# Antibody variants against a bacterial SirA-like domain

This site on a bacterial SirA-like protein domain-containing protein poses a mixed chemical problem: nonpolar side chains on a loop and nearby helices lie beside positively charged ones. The binder, an antibody Fv, has to accommodate both.

Target: MTQLTADVTLDCTGLACPLPILKLSKAIAGMQPGQIIELIGTDSGSKDDVPAFCQRTNNTLLASREEGGRFIFYVKKGL

Starting design: VH: QVQLVQSGAEVKKPGASVKVSCKASGYTFIKLLSHWVRQAPGQGLEWMGYIFYKIRLTKYNEKFKGKATMTSDTSASTAYMELSSLRSDDTAVYYCARNPEDSLALDYWGQGTTVTVSS VL: DIVMTQSPSTLSASVGDRVTITCKASQSIYSKLAWYQQKPGKAPKLLISDASTLQSGVPSRFSGSGSGTEFTLTISSLQPDDFATYFCQQAYTSSLTFGQGTKLEIK

Backbone model:
Amino acid sequence: MTQLTADVTLDCTGLACPLPILKLSKAIAGMQPGQIIELIGTDSGSKDDVPAFCQRTNNTLLASREEGGRFIFYVKKGL
Amino acid sequence: QVQLVQSGAEVKKPGASVKVSCKASGYTFIKLLSHWVRQAPGQGLEWMGYIFYKIRLTKYNEKFKGKATMTSDTSASTAYMELSSLRSDDTAVYYCARNPEDSLALDYWGQGTTVTVSS
Amino acid sequence: DIVMTQSPSTLSASVGDRVTITCKASQSIYSKLAWYQQKPGKAPKLLISDASTLQSGVPSRFSGSGSGTEFTLTISSLQPDDFATYFCQQAYTSSLTFGQGTKLEIK
Repeated sequence: MTQLTADVTLDCTGLACPLPILKLSKAIAGMQPGQIIELIGTDSGSKDDVPAFCQRTNNTLLASREEGGRFIFYVKKGL
Repeated sequence: QVQLVQSGAEVKKPGASVKVSCKASGYTFIKLLSHWVRQAPGQGLEWMGYIFYKIRLTKYNEKFKGKATMTSDTSASTAYMELSSLRSDDTAVYYCARNPEDSLALDYWGQGTTVTVSS
Repeated sequence: DIVMTQSPSTLSASVGDRVTITCKASQSIYSKLAWYQQKPGKAPKLLISDASTLQSGVPSRFSGSGSGTEFTLTISSLQPDDFATYFCQQAYTSSLTFGQGTKLEIK
């Protein structure tokens, strides 16, 4: 399987939900379809909010991981 | 200039429902997160929940689940809150408010909508 | 939920006095605290965000301080326009909570 390389990194460490989703929505609006954004957060609510955002905005959650108190998400912009 | 304009006062009987509106102007509606806050007569402020207009992502204060339903109409730049099965202790002023991108402080408030529930 | 406790509940003071209102959080909220002023029949007005950041248009006699679990709002020289109810709010979690309010009355 191909390794993921993000086109944009969005650092939301220290931000409470739903603030990361507001920033994600703004950042994706400036991207081209097919580009990948890496979202980095520290609020565990992102584990629910990011999948919901993707479902409701027709974007794709490609992967997620947890690392040292951080929650990292890779989202591909849809059409 | 950012403004949040709410619908007018309502007088209702117990068991009825009411739908309060909050129209945003002077700012891009699609980037707004709308909070709802109530204040019963002579009481403090109580957060009810929020809706992210663009994607209708919601979070409710557990106390108001089943009582309040938040929706939005992006084309009208308007958020709504419906209160069902009204009781006399639902009598309050209901505010909509927004937060900026980097803080959950509420920097803009609607004027409030008084809902009076009397038998 | 994070409980916010204000003290005092009512404060009587005279024009020109220095007044201090305290807000305590049930757990650390770091600096994620806001202060509001509310006059009868009006919506709350944001005065201070992030514990100490004064909002545009708010007189410089208002100041905020604190971090962690204890915060204060200070009015350095009370003016007639400042008689109102004041609320603190934690902005640390999305389940927002407010203090019960402090009514500042003319003595």

HC and LC mark the binder's heavy and light chains, each numbered sequentially. All structures and binding effects here come from computation, not experiment. Each step mutates the incumbent, the best design so far.

## Step 1: HC F to K at position 52, I to L at 55, N to Q at 99

In CDR-H2, HC F52 rests on target I21, L22 and S25, and HC I55 on target F53 and T57. In CDR-H3, HC N99 grazes target L19 and L22. The predicted effect on affinity is strongly detrimental. No reliable pose emerges; placing a charge against nonpolar residues may contribute.

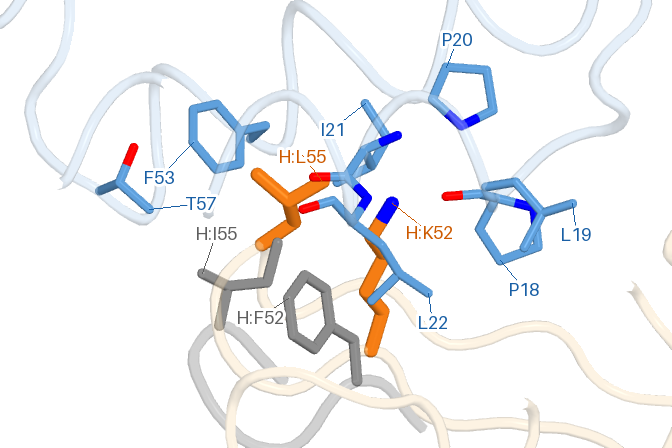
HC F to K at 52 and I to L at 55, overlaid on the incumbent's pose near target I21, L22 and F53, with old side chains gray, new ones orange and target residues blue. These views use one predicted model apiece and draw its polar contacts as dashes; the text goes by what most predictions agree on, which may be fewer bonds.

## Step 2: HC D to V at position 102, L to W at 104

In CDR-H3, HC D102 forms a salt bridge with target K23, and HC L104 meets target L19. This variant is expected to stick far less well than the incumbent. Its placement is uncertain, and either lost charge or added bulk could be responsible.

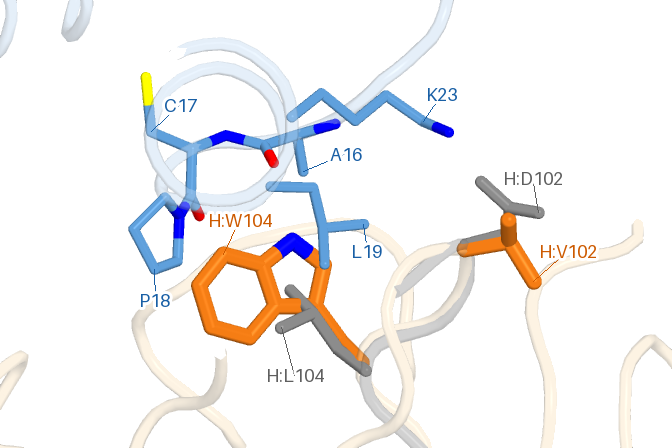
HC D to V at 102 and L to W at 104, overlaid near target L19 and K23.

## Step 3: HC F to D at position 52, I to D at 55

The original pair covers target I21, L22, S25, F53 and T57. Two aspartates give a predicted poorer binder, with no dependable pose. Carboxylates are costly to remove from water and probably suit this largely nonpolar patch badly.

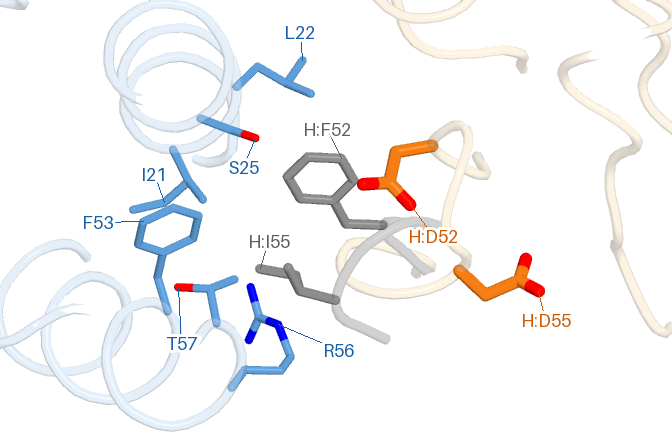
HC F to D at 52 and I to D at 55, near target I21, L22 and F53.

## Step 4: HC N to W at position 99, S to M at 103; LC S to L at 94

HC N99 and S103 brush target L19, the former also L22, while LC S94 in CDR-L3 contacts target C17. Computed affinity falls sharply. The binding mode is unresolved, but three larger side chains may crowd the interface.

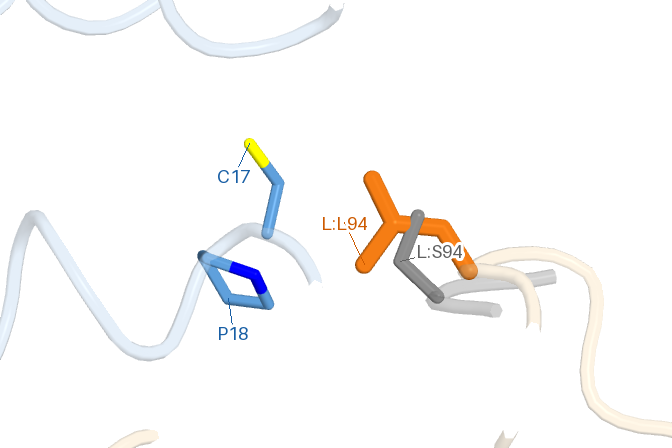
LC S to L at 94, overlaid near target C17 and P18.

## Step 5: HC Y to F at position 50; LC S to G at 94

HC Y50 in CDR-H2 lies against target P18, and LC S94 against target C17. The variant is predicted to hold less well than the incumbent. Both mutations remove a hydroxyl, but without a trustworthy structure the cause stays open.

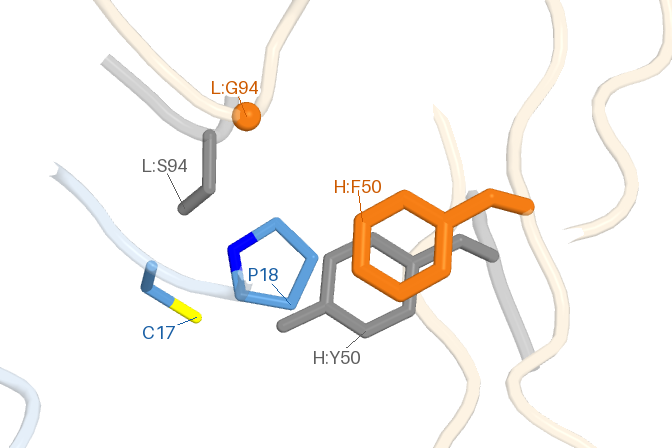
HC Y to F at 50 and LC S to G at 94, near target C17 and P18.

## Step 6: HC Y to W at position 50, R to Y at 56

HC Y50 covers target P18, and HC R56 makes a backbone hydrogen bond to target R56. Modelled binding is about level with the incumbent, which stays. Both contacts persist, suggesting that neither requires the original side chain.

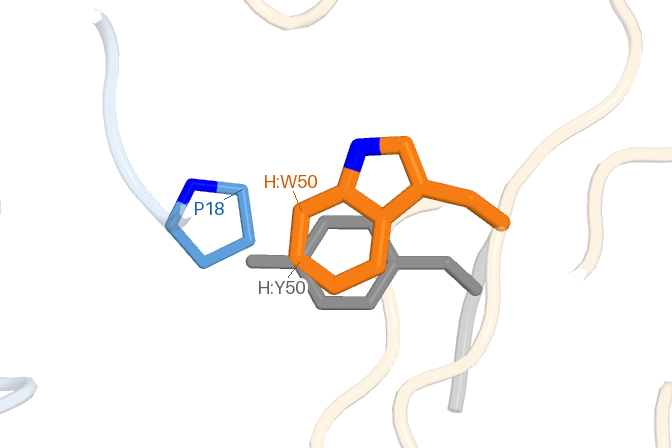
HC Y to W at 50, beside target P18.

## Step 7: HC I to D at position 55, L to Y at 57

HC I55 contacts target F53 and T57; its CDR-H2 neighbor L57 contacts target I21 and D49. The expected effect on affinity is detrimental. No pose is convincing, though aspartate may again be too polar here.

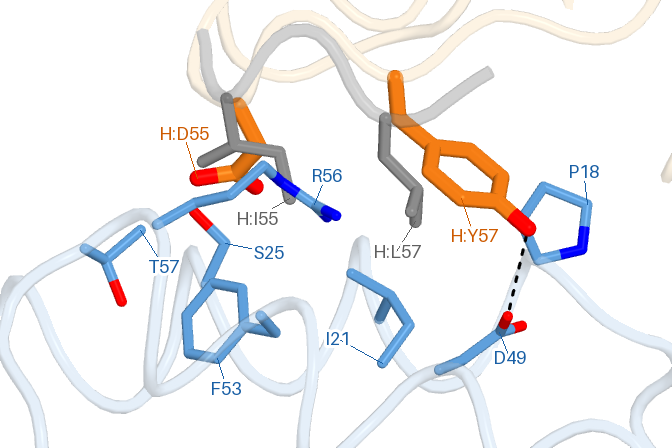
HC I to D at 55 and L to Y at 57, near target I21, D49 and F53.

## Step 8: HC Y to T at position 50, I to W at 55, L to M at 104

The old residues meet target P18, F53 with T57, and L19, respectively. This binder is predicted to stick much less well. It cannot be placed reliably, perhaps because three packing surfaces change shape together.

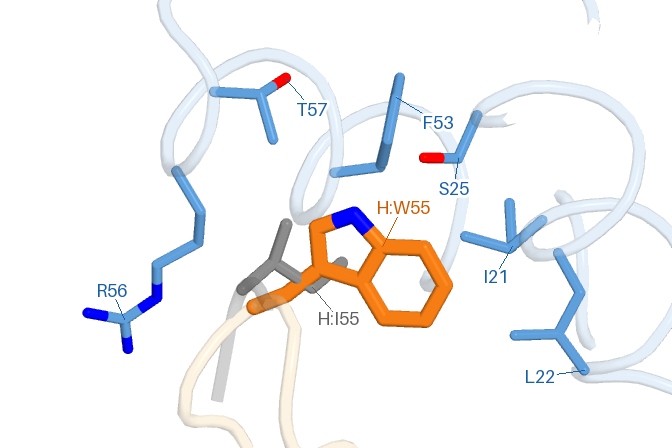
HC I to W at 55, near target F53, R56 and T57.

## Step 9: HC K to F at position 31, L to F at 104

HC K31 in CDR-H1 scarcely reaches target L22, and HC L104 rests on target L19. The result is a predicted better binder and becomes the incumbent. HC F31 covers target S25, K26 and A29, HC F104 spans target A16, P18 and L19, and HC E101 gains packing against target K23. The rings plausibly bury more surface, though their contributions cannot be separated.

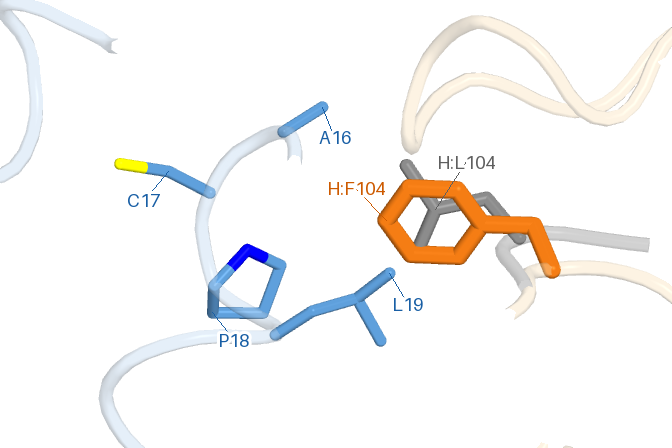
HC L to F at 104, near target A16, P18 and L19.

## Step 10: HC F to S at position 31, F to L at 104; LC S to H at 94

The two HC rings hold the contacts just described, while LC S94 now only skims target C17 and P18. Computed affinity declines. HC S31 merely grazes target L22, HC L104 keeps only target L19, and LC H94 remains marginal. Lost packing probably outweighs a regained backbone hydrogen bond from HC R56 to target R56.

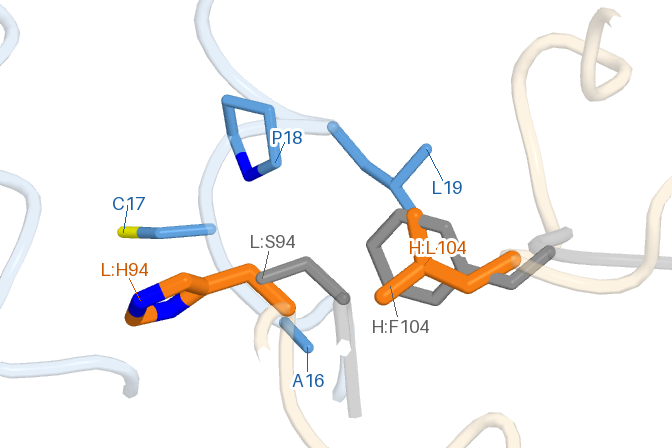
HC F to L at 104 and LC S to H at 94, near target A16 through L19.

## Step 11: HC I to Y at position 55, F to I at 104

HC I55 lies against target F53 and R56, with a backbone hydrogen bond to the latter; HC F104 spans target A16, P18 and L19. The variant is expected to bind far more weakly. HC Y55 keeps that bond, adds one to target S25 and meets F53 and T57. However, HC I104 reaches only target L19, and packing shifts elsewhere, with losses at target A29 and K23. Reduced loop coverage may contribute, but the contacts do not fully explain so large a drop.

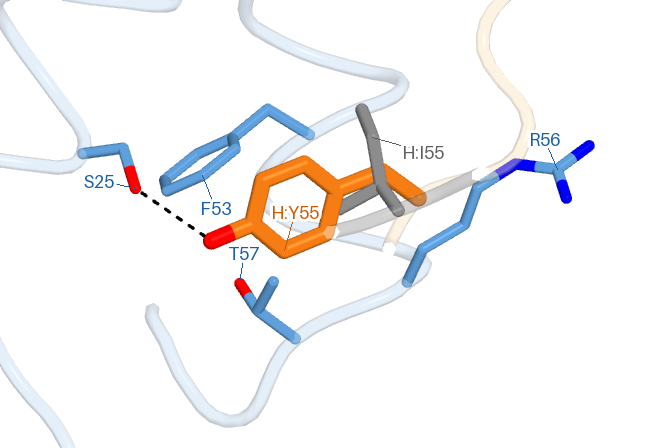
HC I to Y at 55, near target S25, F53, R56 and T57.

## Step 12: HC D to I at position 102, F to L at 104

HC D102 now only brushes target L15 and L19, while HC F104 covers target A16, P18 and L19. The prediction is a poorer binder. HC I102 stays peripheral, HC L104 retains only target L19, and HC E101 loses its salt bridge to target K23 while gaining packing on K26. Either loss could matter.

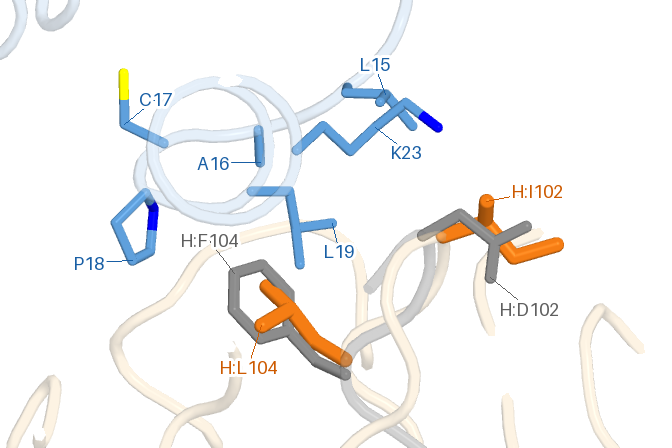
HC D to I at 102 and F to L at 104, near target L15, L19 and K23.

## Step 13: HC Y to F at position 50, I to Y at 55, N to S at 99

HC Y50 meets target P18, HC I55 meets target F53 and R56, and HC N99 grazes target L19 and L22. The predicted effect is beneficial, and all three mutations carry forward. HC F50 keeps target P18, which HC L57 also reaches. HC Y55 lacks the backbone bond but covers target I21, F53, R56 and T57, while HC S99 makes no lasting contact. Broader packing or relieved crowding could explain the gain.

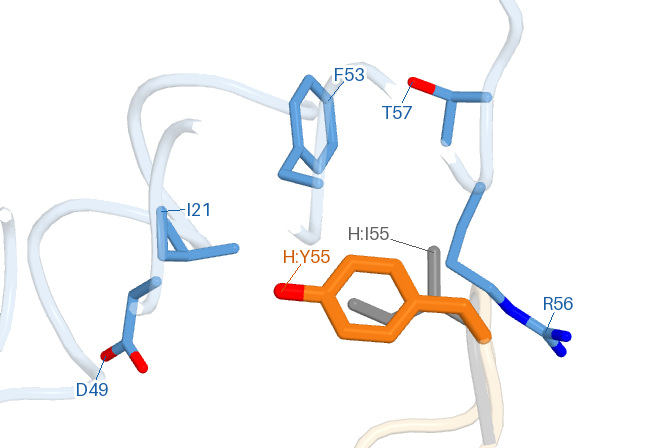
HC I to Y at 55, near target I21, F53, R56 and T57.

## Step 14: HC Y to P at position 53, F to L at 104

HC Y53 in CDR-H2 has no persistent target contact; HC F104 covers target P18 and L19. This variant is modelled to stick less well. HC P53 also stays clear, and HC L104 and L57 both lack packing on target P18. That loss may be responsible, although proline could also strain CDR-H2.

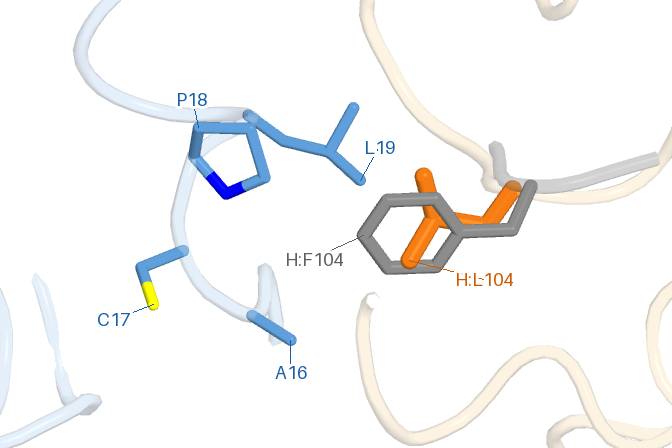
HC F to L at 104, near target P18 and L19.

## Step 15: HC S to F at position 103; LC Y to W at 92

HC S103 lightly touches target L19, and LC Y92 in CDR-L3 skims target A16. A much poorer binder is predicted. Its pose is uncertain; these margins may lack room for larger rings.

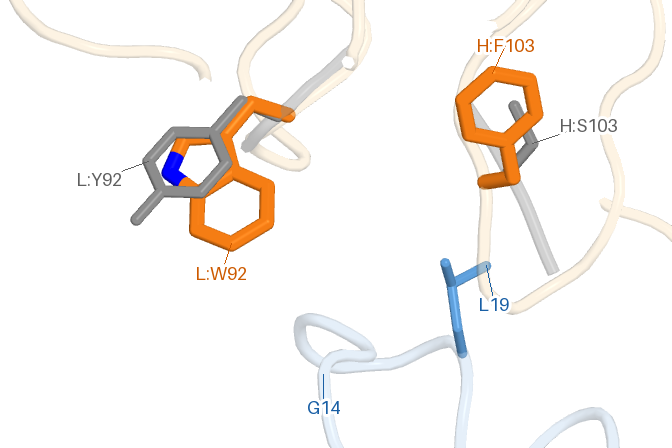
HC S to F at 103 and LC Y to W at 92, overlaid near target G14 and L19.

## Step 16: HC F to Y at position 50, Y to I at 55

HC F50 rests on target P18, and HC Y55 on target I21, F53, R56 and T57. Computed affinity improves, making this the incumbent. HC Y50 keeps target P18, while HC I55 contacts target F53 and R56 and recovers the backbone hydrogen bond. Fit may matter more than breadth here, though neither reversal is tested alone.

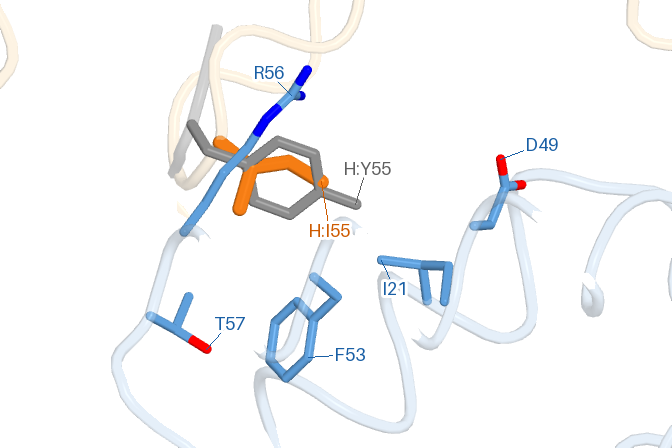
HC Y to I at 55, near target F53 and R56.

## The resulting design and the target's preferences

The best design overall comes from step 16: VH: QVQLVQSGAEVKKPGASVKVSCKASGYTFIFLLSHWVRQAPGQGLEWMGYIFYKIRLTKYNEKFKGKATMTSDTSASTAYMELSSLRSDDTAVYYCARSPEDSFALDYWGQGTTVTVSS VL: DIVMTQSPSTLSASVGDRVTITCKASQSIYSKLAWYQQKPGKAPKLLISDASTLQSGVPSRFSGSGSGTEFTLTISSLQPDDFATYFCQQAYTSSLTFGQGTKLEIK

It carries HC K to F at position 31, N to S at 99 and L to F at 104. Its interface is confidently modelled, and it is predicted to bind far better than the start. Only HC S99 separates it from the step 9 design, so that serine appears helpful, presumably indirectly.

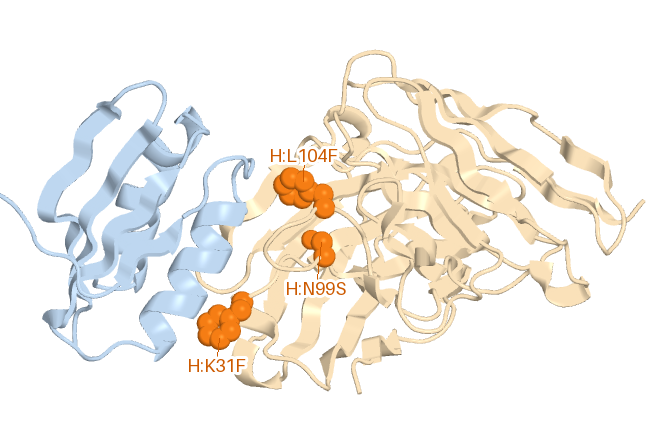
The final complex, with the target pale blue, the binder pale orange and side chains changed from the start as orange spheres.

The predictions favor aromatic cover of the target loop, with HC Y50 on target P18 and HC F104 across target A16, P18 and the adjoining L19. On the helices they favor nonpolar side chains: HC F31 against target S25, K26 and A29, HC L33 and F52 around target L22, and HC I55 against target F53 and R56. An acidic HC E101 pairs with target K23 and K26, and HC position 99 does best small.

The predictions disfavor charge at HC 52 or 55, aliphatic replacements for HC F104, and added bulk at HC 99 or 103, although each of these cautions rests on variants with several mutations.